The binder, an antibody Fv, covers a highly charged surface of a Streptomyces tetratricopeptide repeat protein: the last helix of the sequence shown, together with the end of a neighbouring helix and the loop that follows it.

Target: MEAARALTRAEDDLRAARDGIEEPARTFFFGEASLAHETACTLRDLHDQKGAISQFRRSVRTRGAAFKRTHAVTLSYLGATQISAGNVEEACATWSQAVDAMEEGIYSGRARQGVMQMRNLLTPYRRRGIPAAVELETRAARYLRTVD

Starting design: VH: DVQLQESGPSLVKPSQTLSLTCSVTGDSISNNAFSWIRKFPGNRLEYMGYVKYNGKAYYNPSLKSRISITRDTSKNQYYLDLNSVTTEDTATYYCANVFGRYWGQGTLVTVSA VL: DIVLTQSPATLSVTPGNSVSLSCRASQSVLFDLHWYQQKSHESPRLLIKYASTRASGIPSRFRGRGRGTRFRLSINSVETEDFGMYFCQQQYGRIATFGGGTKLEIK

Nothing here is measured in the lab; structures and outcomes alike are computed. Binder residues carry H: or L: for the heavy or light chain and are numbered sequentially along each, while target residues have no prefix.

At the start, the light chain lies along the helix from V134 to R145, CDR-H3 reaches between E103 and T146, and CDR-H2 meets Y107, V147 and D148.

## Design 1: L:L30V + L:Y50L

The prediction for L:L30V + L:Y50L is a steep decline in affinity from the starting design. L:Y50, in CDR-L2, hydrogen-bonds to E103 and R142 and lies against R139, whereas L:L30 only grazes T138. The variant cannot be placed reliably, but leucine can make neither bond, so the lost tyrosine is the likelier cause.

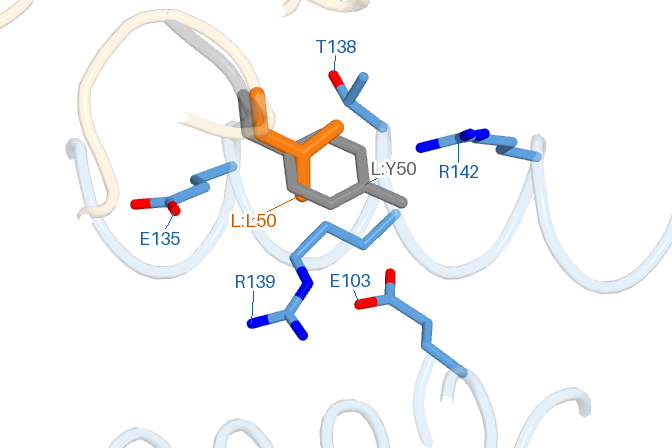
L:Y50L laid onto the earlier pose near E103, R139 and R142, with the old side chain gray, the new one orange and target residues blue. These views use one predicted model apiece and draw its polar contacts as dashes; some don't hold up in repeat predictions, and the text doesn't count them.

## Design 2: H:Y53E + H:R101T

The H:Y53E + H:R101T variant is expected to bind far less avidly than the start. H:Y53 hydrogen-bonds to Y107 and touches V147, while H:R101 forms a salt bridge with E104. No dependable structure emerges, but putting a charge on a largely nonpolar patch and removing an ion pair could both be costly.

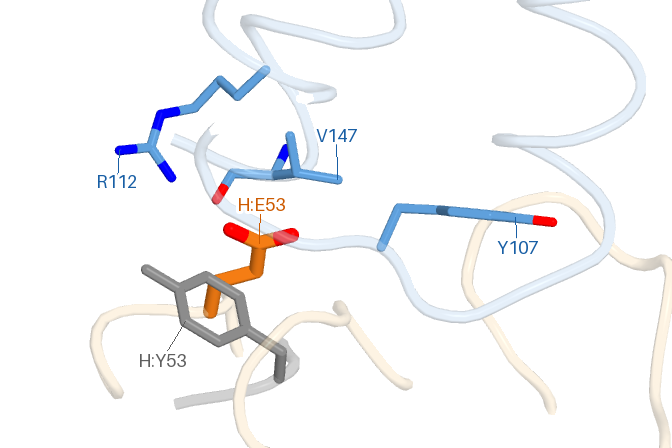
H:Y53E beside Y107, R112 and V147.

## Design 3: H:Y58F + L:Y50R

With H:Y58F + L:Y50R in the sequence, predicted affinity is lower than at the start. H:Y58 has no stable contact, which points to L:Y50. Arginine might pair with E103, but it would also sit near R139 and R142, both positive. The variant's placement is too uncertain to confirm that repulsion.

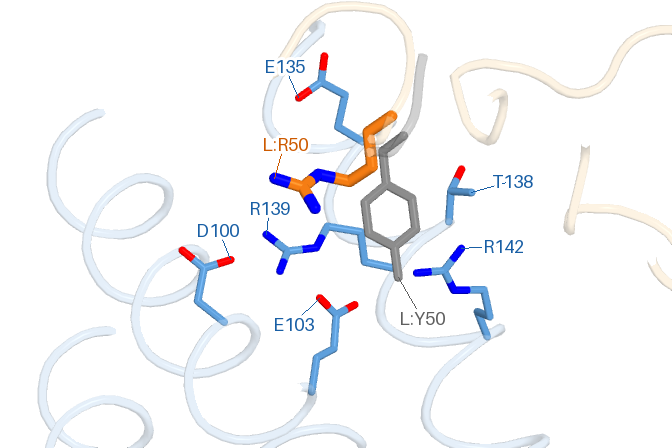
L:Y50R among D100, E103, R139 and R142.

## Design 4: H:Y53V + L:L30S

In the modelled complex, H:Y53V + L:L30S enhances affinity over the start, and both mutations are carried forward. Valine gives up the hydrogen bond to Y107 but still fits against Y107 and V147, suggesting that nonpolar contact is what this patch needs. L:S30 only brushes V134 and T138. Meanwhile, H:K52 gains a hydrogen bond to the R145 backbone as L:R94 loses one. The credit cannot be divided between the two mutations.

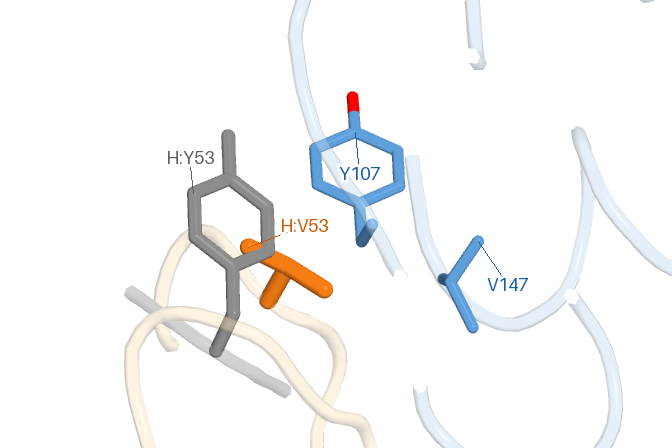
H:Y53V next to Y107 and V147.

## Design 5: H:Y50V + H:Y102N

H:Y50V + H:Y102N is predicted to be a weaker binder than design 4, the best design so far. H:Y102 rests on E104 and H:Y50 skims T146, and neither smaller replacement keeps a steady contact. L:H34 also stops packing against R142. A new bond from H:N54 to the D148 backbone apparently does not compensate.

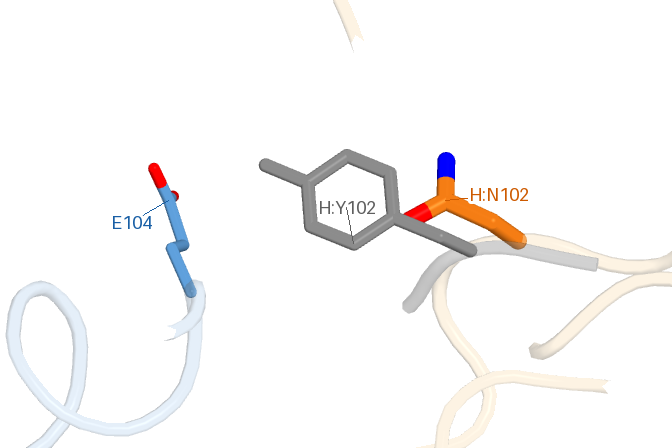
H:Y102N beside E104.

## Design 6: H:A33E + L:Y50T

Judged against design 4, the computed hold of H:A33E + L:Y50T is looser. Threonine still touches T138 and R139 but loses the tyrosine's bonds to E103 and R142, and R142 also loses its bonds to L:H34 and the H:V98 backbone. H:E33 reaches V147 as H:V53 leaves it, and L:S52 bonds to E135. The thinner network around R142 plausibly outweighs those gains.

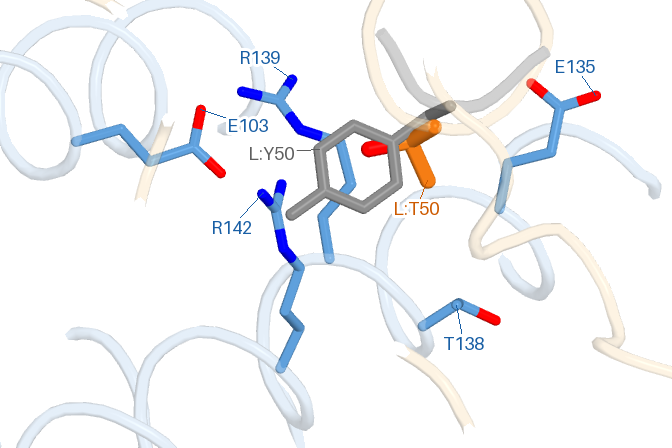
L:Y50T with E103, T138, R139 and R142.

## Design 7: H:A33F + H:Y102F

For H:A33F + H:Y102F, the prediction shows no real departure from design 4. H:F102 keeps the contact with E104, so the hydroxyl there seems dispensable. H:F33 packs against Y107 and V147, where alanine made only glancing contact with T146 and V147. That gain may be cancelled by R142 losing its bonds to H:V98 and L:H34.

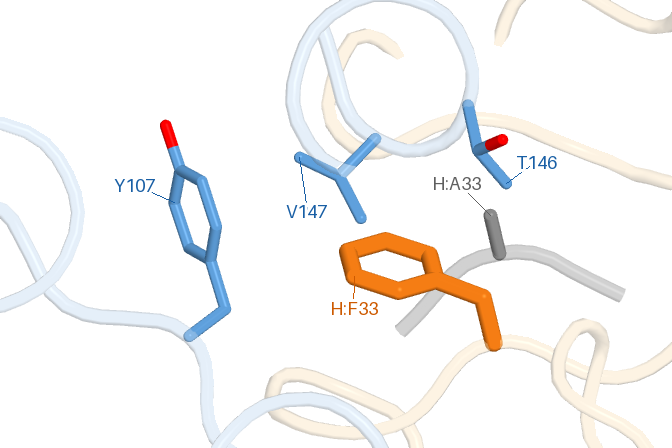
H:A33F near Y107, T146 and V147.

## Design 8: H:N32S + H:R101K

The H:N32S + H:R101K variant is expected to bind about as well as design 4. Lysine preserves the salt bridge with E104, suggesting that either positive side chain serves. Serine stays against G105 without the asparagine's hydrogen bond to its backbone, and H:V98 loses its bond to R142, at no evident net cost.

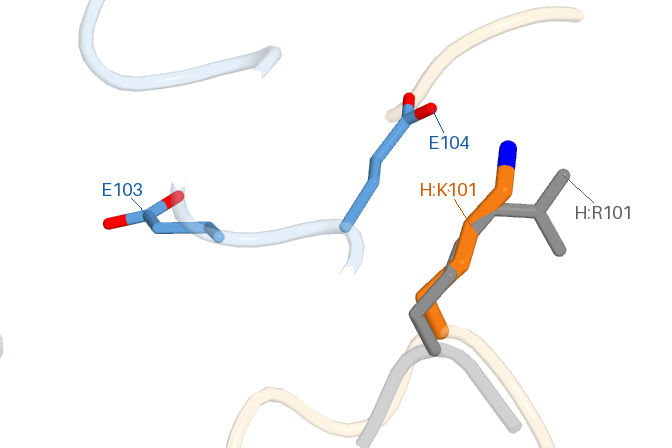
H:R101K alongside E103 and E104.

## Design 9: H:N54F + L:Q91A

Once H:N54F + L:Q91A is in place, predicted affinity rises above that of design 4, and both mutations are kept. H:N54 hardly reaches D148, whereas phenylalanine settles against Y107. In CDR-L3, alanine gives up a hydrogen bond to R142 but retains the packing there and the backbone bond to R145. The new aromatic contact is an attractive explanation, though trimming the glutamine could matter as much.

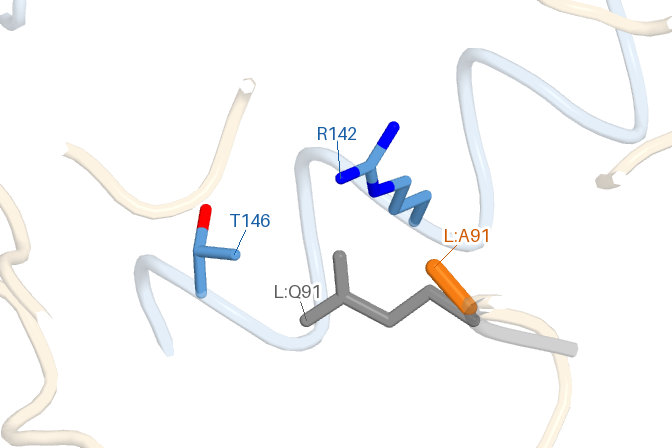
L:Q91A close to R142 and T146.

## Design 10: H:F99G + H:Y102M

H:F99G + H:Y102M sharply reduces computed affinity relative to design 9, now the best design so far. H:F99 spans both helices, contacting E103, R142, Y143 and T146, and glycine leaves nothing to fill that space. Methionine also replaces the ring lying on E104. The variant has no trustworthy placement, so blaming mainly the lost phenylalanine is an inference.

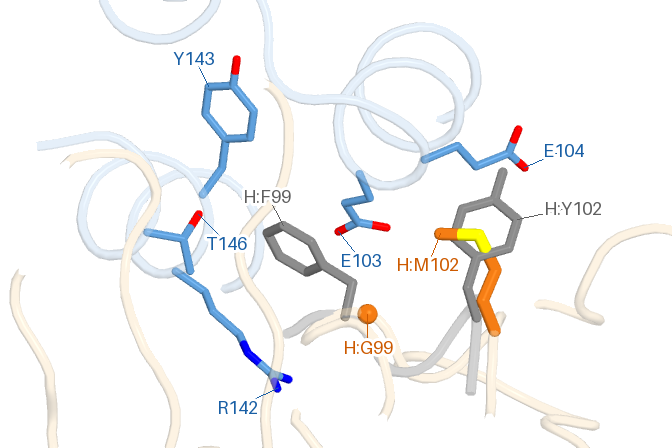
H:F99G + H:Y102M with E103, E104, R142, Y143 and T146.

## Design 11: H:N32Q + L:F31Y

Against design 9, the modelled grip of H:N32Q + L:F31Y is neither firmer nor looser. Tyrosine extends the CDR-L1 contact from V134 to E135 and T138, and L:D32 gains a salt bridge with R142. Glutamine shifts a hydrogen bond from the G105 backbone to that of E104. The contacts do not explain why these additions bring no benefit.

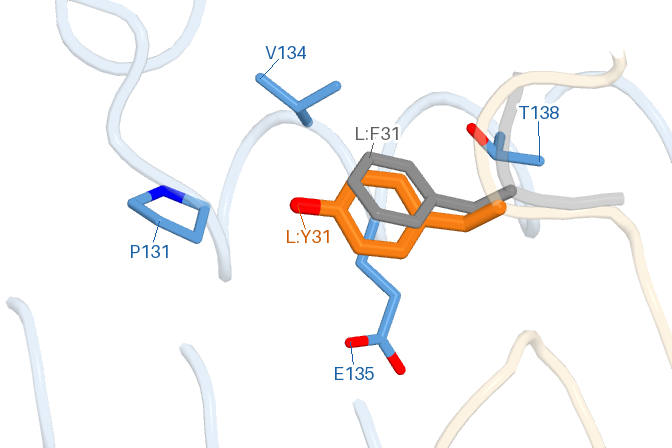
L:F31Y facing P131, V134, E135 and T138.

## Design 12: H:N31I + L:K49R

The predicted hold of H:N31I + L:K49R is weaker than that of design 9. Arginine keeps the lysine's salt bridges to D100 and E103 and stays close to the like charge of R139. Isoleucine loses faint contacts with R69, I106 and Y107. A bulkier cation near R139 or a greasy group at a polar edge could be responsible, but the contacts change too little to say.

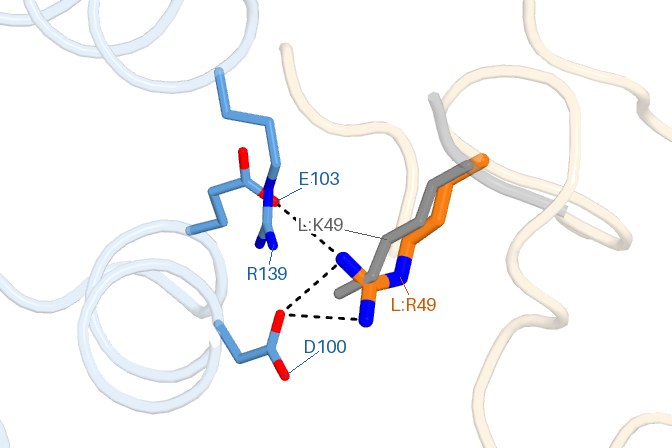
L:K49R amid D100, E103 and R139.

## Design 13: L:D32Q + L:Y50I

The computed result for L:D32Q + L:Y50I is a decline in affinity from design 9. Glutamine bonds to the T138 backbone but forfeits the aspartate's salt bridge with R145. Isoleucine lies against E135, T138 and R139 without bonding to E103 or R142. Both mutations remove partners of charged target residues, which packing apparently cannot replace.

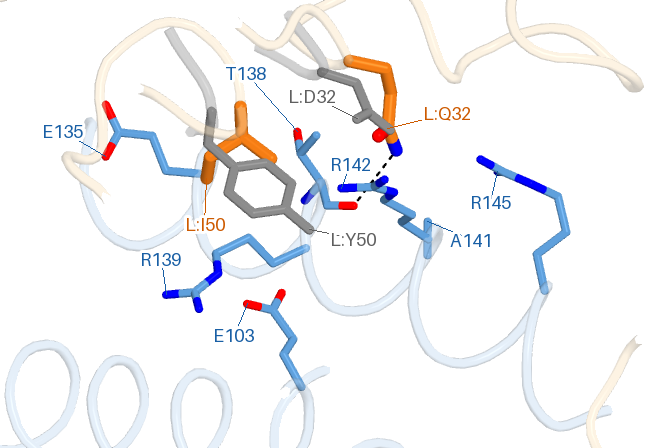
L:D32Q + L:Y50I with E103, T138, R139, R142 and R145.

## Design 14: H:Y58E + L:F31Y

The H:Y58E + L:F31Y variant is expected to bind more avidly than design 9, and both mutations are carried forward. L:Y31 again spreads from V134 onto E135 and T138, while L:Y50 leaves T138 and the L:Y92 backbone gains a bond to R145. Since L:F31Y brings no gain alongside H:N32Q, the accompanying mutation seems to matter. Neither H:Y58 nor H:E58 contacts the target steadily, so any contribution is presumably indirect, perhaps electrostatic.

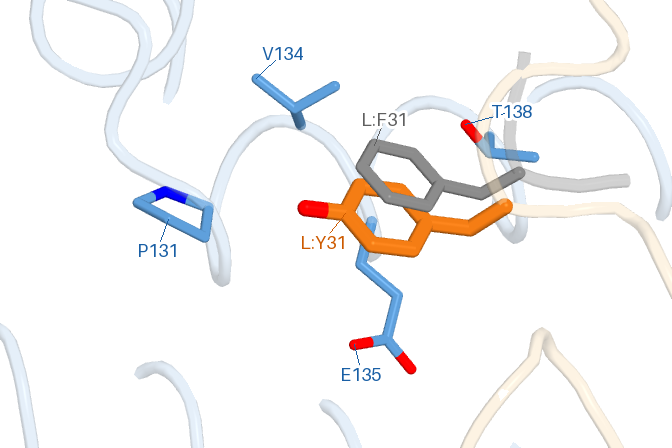
L:F31Y beside P131, V134, E135 and T138.

## Design 15: H:N32Q + H:F54S

With H:N32Q + H:F54S, predicted affinity is essentially unchanged from design 14, the best design so far. Serine loses the ring's packing against Y107 and V147, but keeps the backbone-to-backbone bond with V147 and picks up D148. Glutamine stays on G105 without a hydrogen bond. This tolerance cautions against crediting phenylalanine alone for design 9.

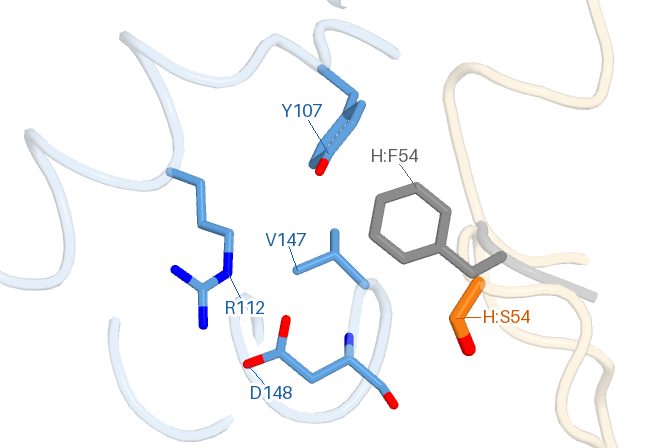
H:F54S near Y107, R112, V147 and D148.

## Design 16: H:Y50Q + H:F54W

In the modelled complex, H:Y50Q + H:F54W reduces affinity relative to design 14. Tryptophan still covers Y107 and V147, but the backbone bond to V147 disappears, as does the bond from L:Y92 to R145. H:Q50 loses the tyrosine's light touch on R145 and T146. The larger ring may displace the loop, although both designs that replace H:Y50 fare worse, so that mutation is equally suspect.

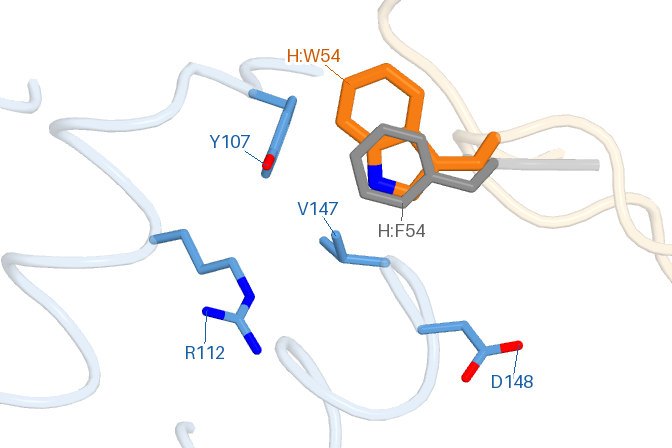
H:F54W among Y107, R112, V147 and D148.

## The resulting design

The overall best is design 14, which carries H:Y53V + H:N54F + H:Y58E + L:L30S + L:F31Y + L:Q91A. Its interface is confidently modelled, and it is predicted to bind far better than the start.

Final sequence: VH: DVQLQESGPSLVKPSQTLSLTCSVTGDSISNNAFSWIRKFPGNRLEYMGYVKVFGKAEYNPSLKSRISITRDTSKNQYYLDLNSVTTEDTATYYCANVFGRYWGQGTLVTVSA VL: DIVLTQSPATLSVTPGNSVSLSCRASQSVSYDLHWYQQKSHESPRLLIKYASTRASGIPSRFRGRGRGTRFRLSINSVETEDFGMYFCQQAYGRIATFGGGTKLEIK

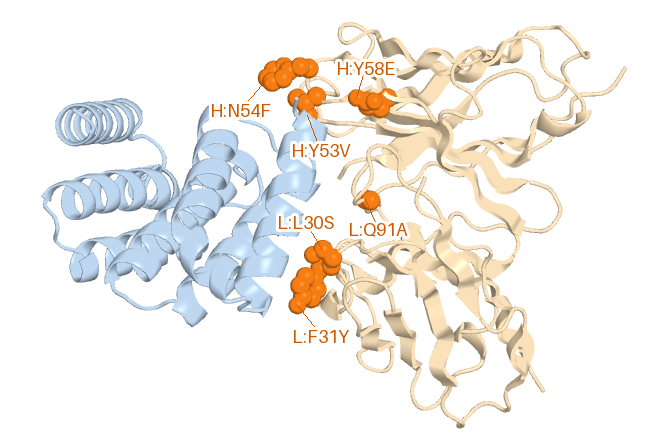
The whole final complex, with the target pale blue, the binder pale orange and side chains that differ from the start as orange spheres.

## What this target wants

The predictions favor an interface built around R142 and E103. An aromatic ring at H:F99 packs against both, and L:Y50 hydrogen-bonds to both. Every design replacing either residue fares worse, though always with a second mutation present. Around this core, they favor complementary charges: an acid at L:D32 for R142 and R145, lysine at L:K49 for D100, and arginine or lysine at H:101 for E104.

Toward the edges, the favored choices are a compact nonpolar residue at H:53 against Y107 and V147, an aromatic at H:102, and tyrosine or phenylalanine at L:31 along the helix. H:54 accepts phenylalanine or serine, both of which keep the backbone bond to V147.

The predictions argue against stripping polar partners from R142 and R145. More tentatively, they disfavor acids at H:33 or H:53, tryptophan at H:54, and replacing H:Y50. Added contacts alone do not reliably improve predicted binding on this surface.